# An antibody Fv against a mixed-charge surface of a Rhizophagus SAM domain-containing protein

Acidic and basic side chains lie close together on this largely helical site, beside several nonpolar residues. A binder must accommodate both kinds of charge while displacing the water that solvates them. The target is a SAM domain-containing protein from Rhizophagus, and the binder is an antibody Fv. All structures and binding outcomes here are predicted rather than measured.

Target sequence: MSSQASSPASPASPASITEEISTRTMSDVVKDFNTEELIEYLGRKDLKLDENDIKILRKEKISGLAFLKLTKENFRSFGLTLGPATVLAEFIEGLSQKL

Starting Fv: VH: EVQLQESGPSLVKPSQTLSLTCSVTGDDRKEFELSWIRKFPGNKLEYMGYIFVDDETYYHPSLKSRISITRDTSKNQYYLQLNSVTTEDTATYYCARKHHKYWGQGTSVTVSS VL: DIVLTQSPATLSVTPGDSVSLSCRASQSVNLLVHWYQQKSHESPRLLIKYTRESISGIPSRFSGSGSGTDFTLSINSVETEDFGMYFCQQRTDDSPTFGGGTKLEIK

Predicted complex (target, then binder):
Amino acid sequence: MSSQASSPASPASPASITEEISTRTMSDVVKDFNTEELIEYLGRKDLKLDENDIKILRKEKISGLAFLKLTKENFRSFGLTLGPATVLAEFIEGLSQKL
Amino acid sequence: EVQLQESGPSLVKPSQTLSLTCSVTGDDRKEFELSWIRKFPGNKLEYMGYIFVDDETYYHPSLKSRISITRDTSKNQYYLQLNSVTTEDTATYYCARKHHKYWGQGTSVTVSS
Amino acid sequence: DIVLTQSPATLSVTPGDSVSLSCRASQSVNLLVHWYQQKSHESPRLLIKYTRESISGIPSRFSGSGSGTDFTLSINSVETEDFGMYFCQQRTDDSPTFGGGTKLEIK
């Protein structure tokens, strides 16, 4: 007898999962992104980020959790110009909206 | 463990609308995207589109005029509609979460008179 | 659409060989490439995400590399369960697309 498997955990009930989803904000979703997931997500949001902006986010290893705490001044200090820095800061403020 | 199951008709006539459901069970609170993908005869995959948890959708340009992806969060179900189907839409249809290790098992759909 | 060209179309190998599967994009897709395996009568299985990120439960003999337009899936010491189809997928802000696949088969 060569192996044992543990039972998987029981899934949460459908009602519990549904209610949690309906009360979440986008920041709750974004906070779990790694750097590449964040970059892909931001690319889908038509924020006009260019290739250099993306390189800076990757170089600084910005994860979703860190991203949510960044200010326009932080983005400027990383080397983003005023346009992208402003857009990202405003985008972050909008993520608190309830899903 | 998240599980996905496609359901819907296995046979659809040309010019009709194909409607499929993806039922999601298990704890998927960390998942933020549901995609529809199809595999044609001959093992070619086409990414049809997705819906994100904020209801933003993206569709393959060749399908944009006739595809709709929607969801019902109370049922944790996701829906694909493909209008005006032809025999070229014959395929196995999968739903998948972004980066989900395994997709749904797939549902075979034939478009034939 | 961004076209992904996978080569070779078929790769015949003996278990124990190490192999590399190529995926080339018609334009830069940065690091937004994922690799899937699909065996006969099974659903696709994610092997590697974002060019090189490992997936829990996938054997360490699978690895990915590349950037921009050229990407590689490497299998170090192929095992008999590895035979099947392999697909790359890109997910830029253009519509996601799949490559045409590489069939890995026993020699």

Heavy- and light-chain residues carry the prefixes H: and L:, and target residues carry none. Numbering runs sequentially along each chain, not by an antibody scheme. Each variant is built from, and compared with, the best design so far, called the parent sequence.

## The light chain around E40

The first variant is L:R91V/D93N. L:R91 forms a salt bridge with target E40 but sits near the like-charged R44, while L:D93 grazes G43 and R44. Due to these substitutions, the predicted interaction is greatly reinforced, and the variant becomes the parent sequence. L:V91 still rests against E40, L:N93 brushes G43, and H:K30 gains a salt bridge to D32. Relief of repulsion with R44 may outweigh the lost ion pair, although neither substitution is tested alone.

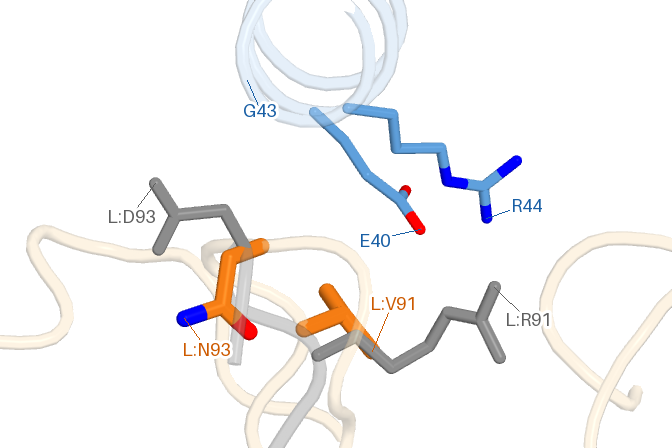
L:R91V/D93N near E40, G43 and R44, with old side chains in gray, new ones in orange and target residues in blue. The close-ups each come from a single predicted structure, whose polar contacts are dashed; some don't hold up in repeat predictions, and the text doesn't count them.

L:L32V/Y50N shortens a leucine that contacts I39 and replaces a tyrosine that lies against E36 and E37 and hydrogen-bonds to E40. The change badly hurts predicted binding. The Fv can no longer be placed reliably, perhaps because the shorter side chains cannot reach the helix.

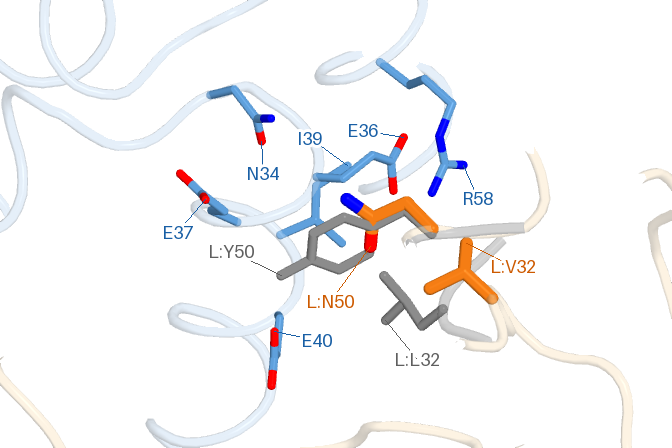
L:L32V/Y50N laid onto the parent's pose, near E36, E37, I39 and E40.

## The heavy-chain loops and the helix from E36 to K45

H:F32I/E56R alters a ring that contacts V29 and F33 and reverses the charge paired with K45. Per the model, binding moves sharply downward from the parent sequence. No dependable pose emerges; repulsion from K45 and loss of aromatic surface are both plausible causes.

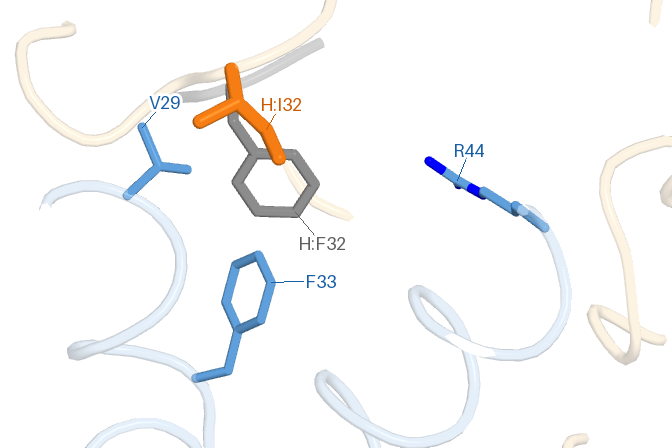
H:F32I laid onto the parent's pose, near V29, F33 and R44.

H:K98F/L:T92L changes CDR-H3 and CDR-L3 residues that have no persistent target contact in the parent sequence. Following these substitutions, the modelled complex is more stable, and both are carried forward. The pose shifts: H:F98 meets E40, L:L92 grazes G43 and I54, H:F32 reaches Y41, and H:Y47 and H:Y50 gain hydrogen bonds to R44, while H:F52 leaves M26 and Y41. The added nonpolar bulk may help by reseating the Fv.

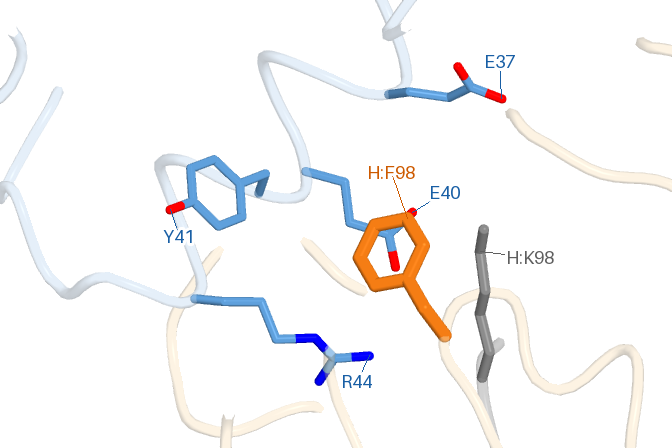
H:K98F near E37, E40, Y41 and R44.

H:E33D/L:Y50E shortens the acid paired with R44 and replaces the tyrosine spanning E36, E37 and E40. Due to this pair, the computed interaction is severely undermined. No reliable pose remains. A carboxylate among target glutamates is probably repelled, and aspartate may fall short of R44.

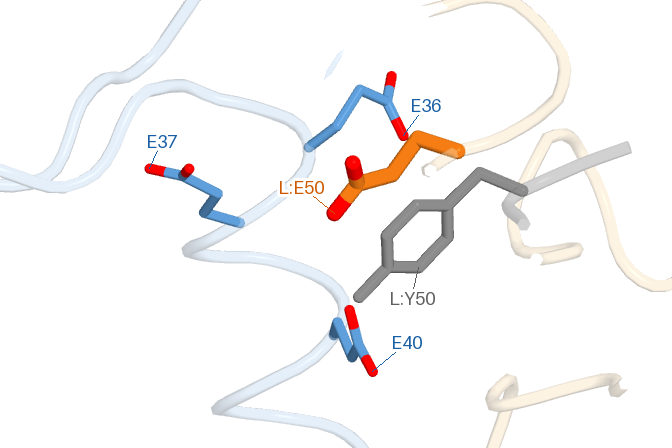
L:Y50E near E36, E37 and E40.

In H:E56Q/L:N93L, the original glutamate forms a salt bridge with K45, and the asparagine lightly contacts G43 and R44. The change hurts predicted binding substantially. H:Q56 makes only a hydrogen bond to K45, L:L93 remains marginal, and L:D94 loses its backbone hydrogen bond to G43. Either the missing charge or a disturbed CDR-L3 could be responsible.

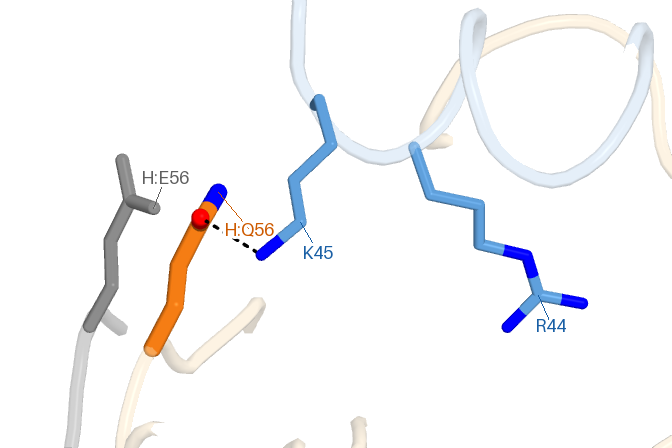
H:E56Q near R44 and K45.

H:F52W/L:P96W enlarges a ring lying against R44 and K45 and replaces a proline that skims R44. Modelled binding moves steeply downward. Both tryptophans contact R44, and H:W52 reaches M26 and Y41, but the pose shifts and the hydrogen bonds from H:Y47 and H:Y50 to R44 disappear. The larger rings may crowd the space around this arginine.

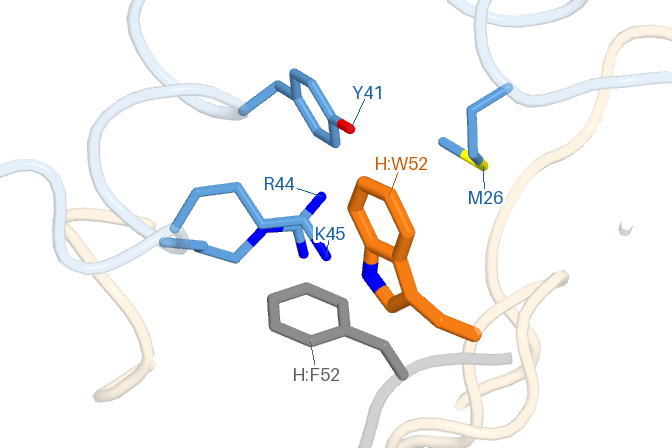
H:F52W near M26, Y41, R44 and K45.

The next variant combines H:K30A/F98Q/H99I with the reversion L:L92T. H:F98 and H:H99 rest on E40 and E37, respectively; H:K30 grazes R24, V29 and D32, and L:L92 grazes G43 and I54. Predicted binding deteriorates versus the parent sequence. H:Q98 hydrogen-bonds to R44 and H:I99 contacts F33 and E37, but neither H:Q98 nor L:Y50 packs against E40. Poorer coverage of E40 may contribute, though the substitutions cannot be separated.

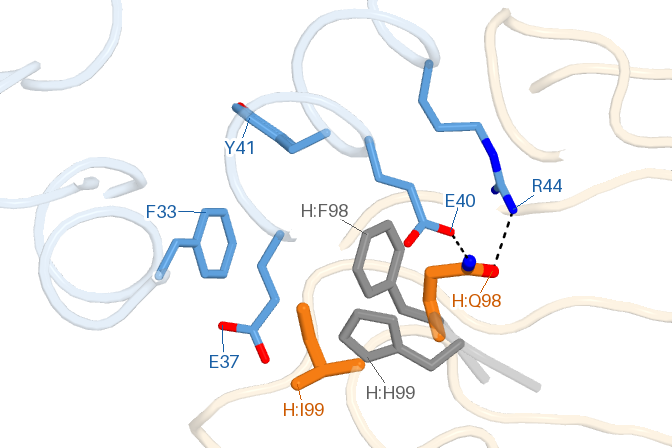
H:F98Q/H99I near F33, E37, E40, Y41 and R44.

## Aromatic and aliphatic contacts from both chains

H:F32R/Y50L is paired with L:K49L/D94K. H:F32 contacts V29, F33 and Y41, H:Y50 holds R44, and L:K49 brushes E37. L:D94 bonds to the G43 backbone and lies against R44 and D46. Following these substitutions, the predicted complex is far less stable. Its geometry is uncertain, but placing arginine on a nonpolar patch is a likely cost.

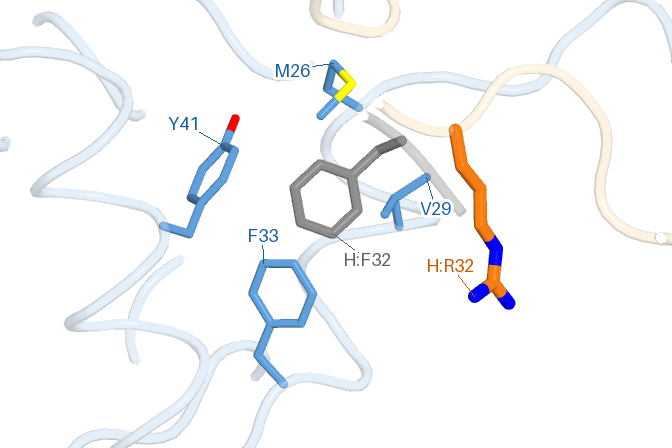
H:F32R laid onto the parent's pose, near M26, V29, F33 and Y41.

L:L32V/V91H exchanges the aliphatic residues that touch I39 and E40, respectively. Due to these substitutions, the modelled interaction is strongly undermined. No trustworthy pose results. Valine may leave a gap at I39, and histidine may fit poorly beside E40.

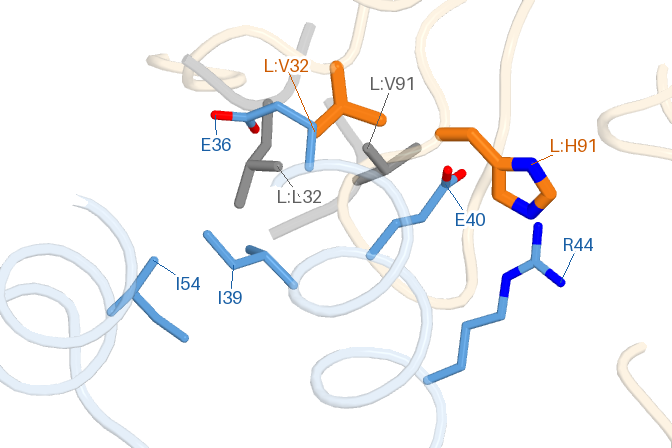
L:L32V/V91H near E36, I39, E40, R44 and I54.

H:E56Q/L:Y50N puts amides in place of the acid paired with K45 and the ring over E36, E37 and E40. The change greatly hurts computed binding and leaves the pose unresolved. Each substitution has already appeared in an unfavorable variant, which suggests that at least one of these contacts matters.

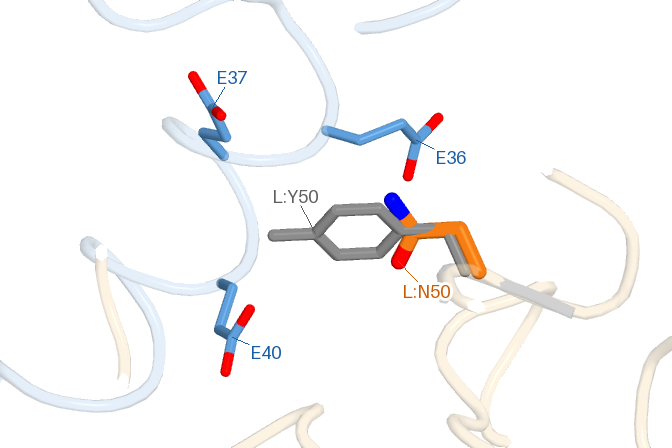
L:Y50N laid onto the parent's pose, near E36, E37 and E40.

H:G26E/E33R comes with L:Y50F/E53R. H:G26 has no lasting contact, H:E33 pairs with R44, L:Y50 hydrogen-bonds to E40, and L:E53 skims E36. Per the model, binding moves far downward, and no clear pose is found. Phenylalanine lacks the hydroxyl for E40, but an arginine facing R44 could equally explain the loss.

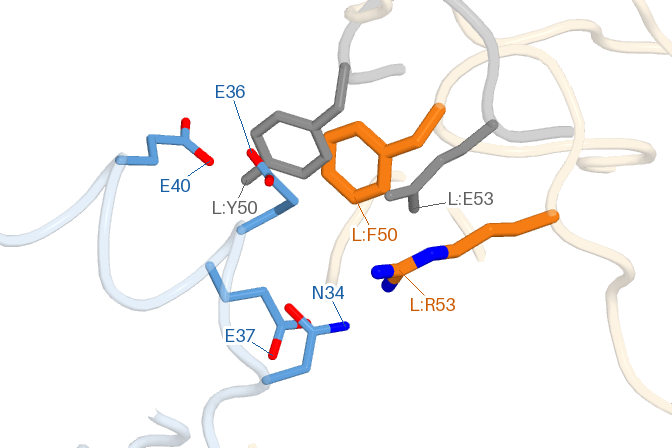
L:Y50F/E53R near N34, E36, E37 and E40.

## The light-chain loops and the surface from G43 to R58

L:V91H/D94Y replaces the valine on E40 and the aspartate that contacts G43, R44 and D46. Predicted binding deteriorates markedly versus the parent sequence. L:H91 hydrogen-bonds to E40, and L:Y94 to the backbone of R44 and K45. However, the pose shifts, the G43 bond is lost, and H:Y47 and H:Y50 lose their hydrogen bonds to R44. The new bonds apparently do not repay those displaced.

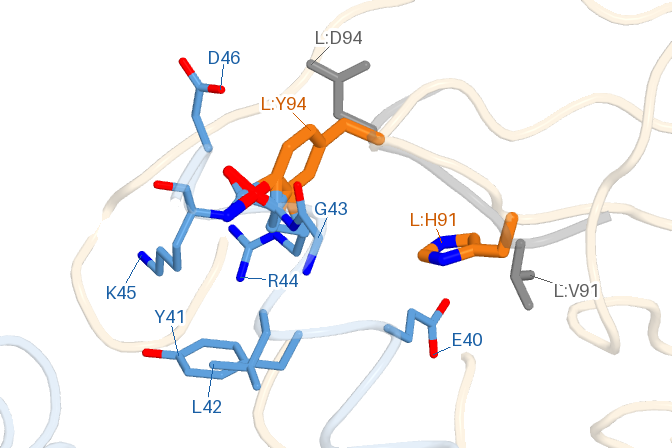
L:V91H/D94Y near E40, G43, R44, K45 and D46, with the old binder laid onto the new pose.

H:D27S accompanies L:N30D/L31R/D94T. H:D27 makes no consistent contact, L:N30 and L:L31 both touch R58, and L:D94 sits close to the like-charged D46. Following these substitutions, the computed complex is more stable, and the variant becomes the parent sequence. L:T94 keeps the G43 backbone bond, L:D30 forms a salt bridge with R58, and H:R29 gains one with D32. These pairings and the relief near D46 plausibly outweigh new repulsions, of L:D30 with E51 and L:R31 with R58.

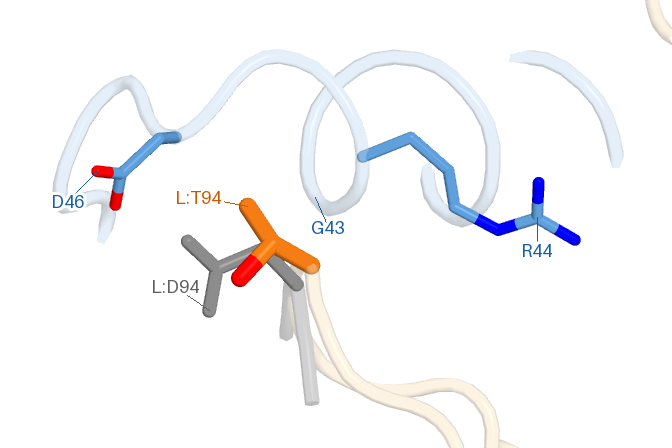
L:D94T near G43, R44 and D46.

H:Y50H is combined with L:Y50Q/E53G/V91N. H:Y50 lies against R44, L:Y50 engages E36, E37 and E40, L:E53 grazes E36, and L:V91 touches E40. Due to these substitutions, the predicted interaction is heavily undermined. H:H50 and L:N91 hydrogen-bond to R44, but L:Q50 bonds only to the E36 backbone, and H:F98 and H:H99 leave E37. Polar bonds seem a poor exchange for packing across these glutamates.

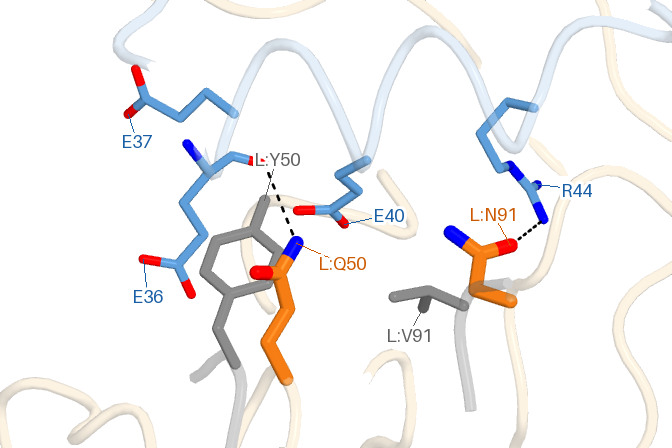
L:Y50Q/V91N near E36, E37, E40 and R44.

H:F32W/L:T94R enlarges the ring against F33, Y41 and R44 and replaces the threonine beside G43, R44 and D46. The change is roughly neutral for predicted binding, so the parent sequence is retained. H:W32 adds V29, and L:R94 keeps the G43 bond while pairing with D46. These gains may be offset as H:F52 leaves M26 and Y41 and H:F98 leaves E37.

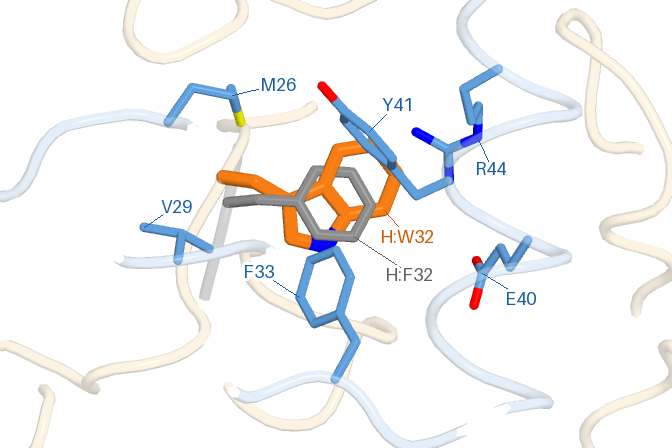
H:F32W near M26, V29, F33, Y41 and R44.

## The whole interface

The best design carries H:D27S/K98F and L:N30D/L31R/R91V/T92L/D93N/D94T. It is predicted to bind far better than the starting Fv, through a confidently modelled interface.

Final Fv: VH: EVQLQESGPSLVKPSQTLSLTCSVTGSDRKEFELSWIRKFPGNKLEYMGYIFVDDETYYHPSLKSRISITRDTSKNQYYLQLNSVTTEDTATYYCARFHHKYWGQGTSVTVSS VL: DIVLTQSPATLSVTPGDSVSLSCRASQSVDRLVHWYQQKSHESPRLLIKYTRESISGIPSRFSGSGSGTDFTLSINSVETEDFGMYFCQQVLNTSPTFGGGTKLEIK

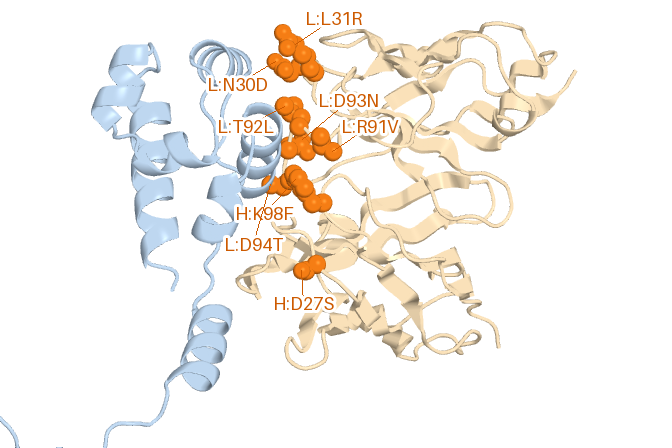
The final complex, with the target in pale blue, the binder in pale orange and side chains that differ from the start as orange spheres.

Because every variant combines substitutions, preferences at single positions are inferences. On the acidic side of the site, the predictions favor packing over added charge: L:Y50 across E36 and E37 with its hydrogen bond to E40, compact L:V91 against E40, L:L32 on I39, and H:F98 and H:H99 on E37. The patch at F33 and Y41 suits an aromatic residue such as H:F32, with tryptophan apparently tolerated.

On the basic side, the predictions favor acids, with H:E33 at R44, H:E56 at K45 and L:D30 at R58, along with H:Y47, H:Y50 and H:F52 around R44. Beside D46 they favor a residue such as L:T94, which keeps the G43 backbone bond without a negative charge. They disfavor replacing L:Y50, reversing the acids that face R44 and K45, and adding bulk that rearranges the contacts around R44, even when new hydrogen bonds appear.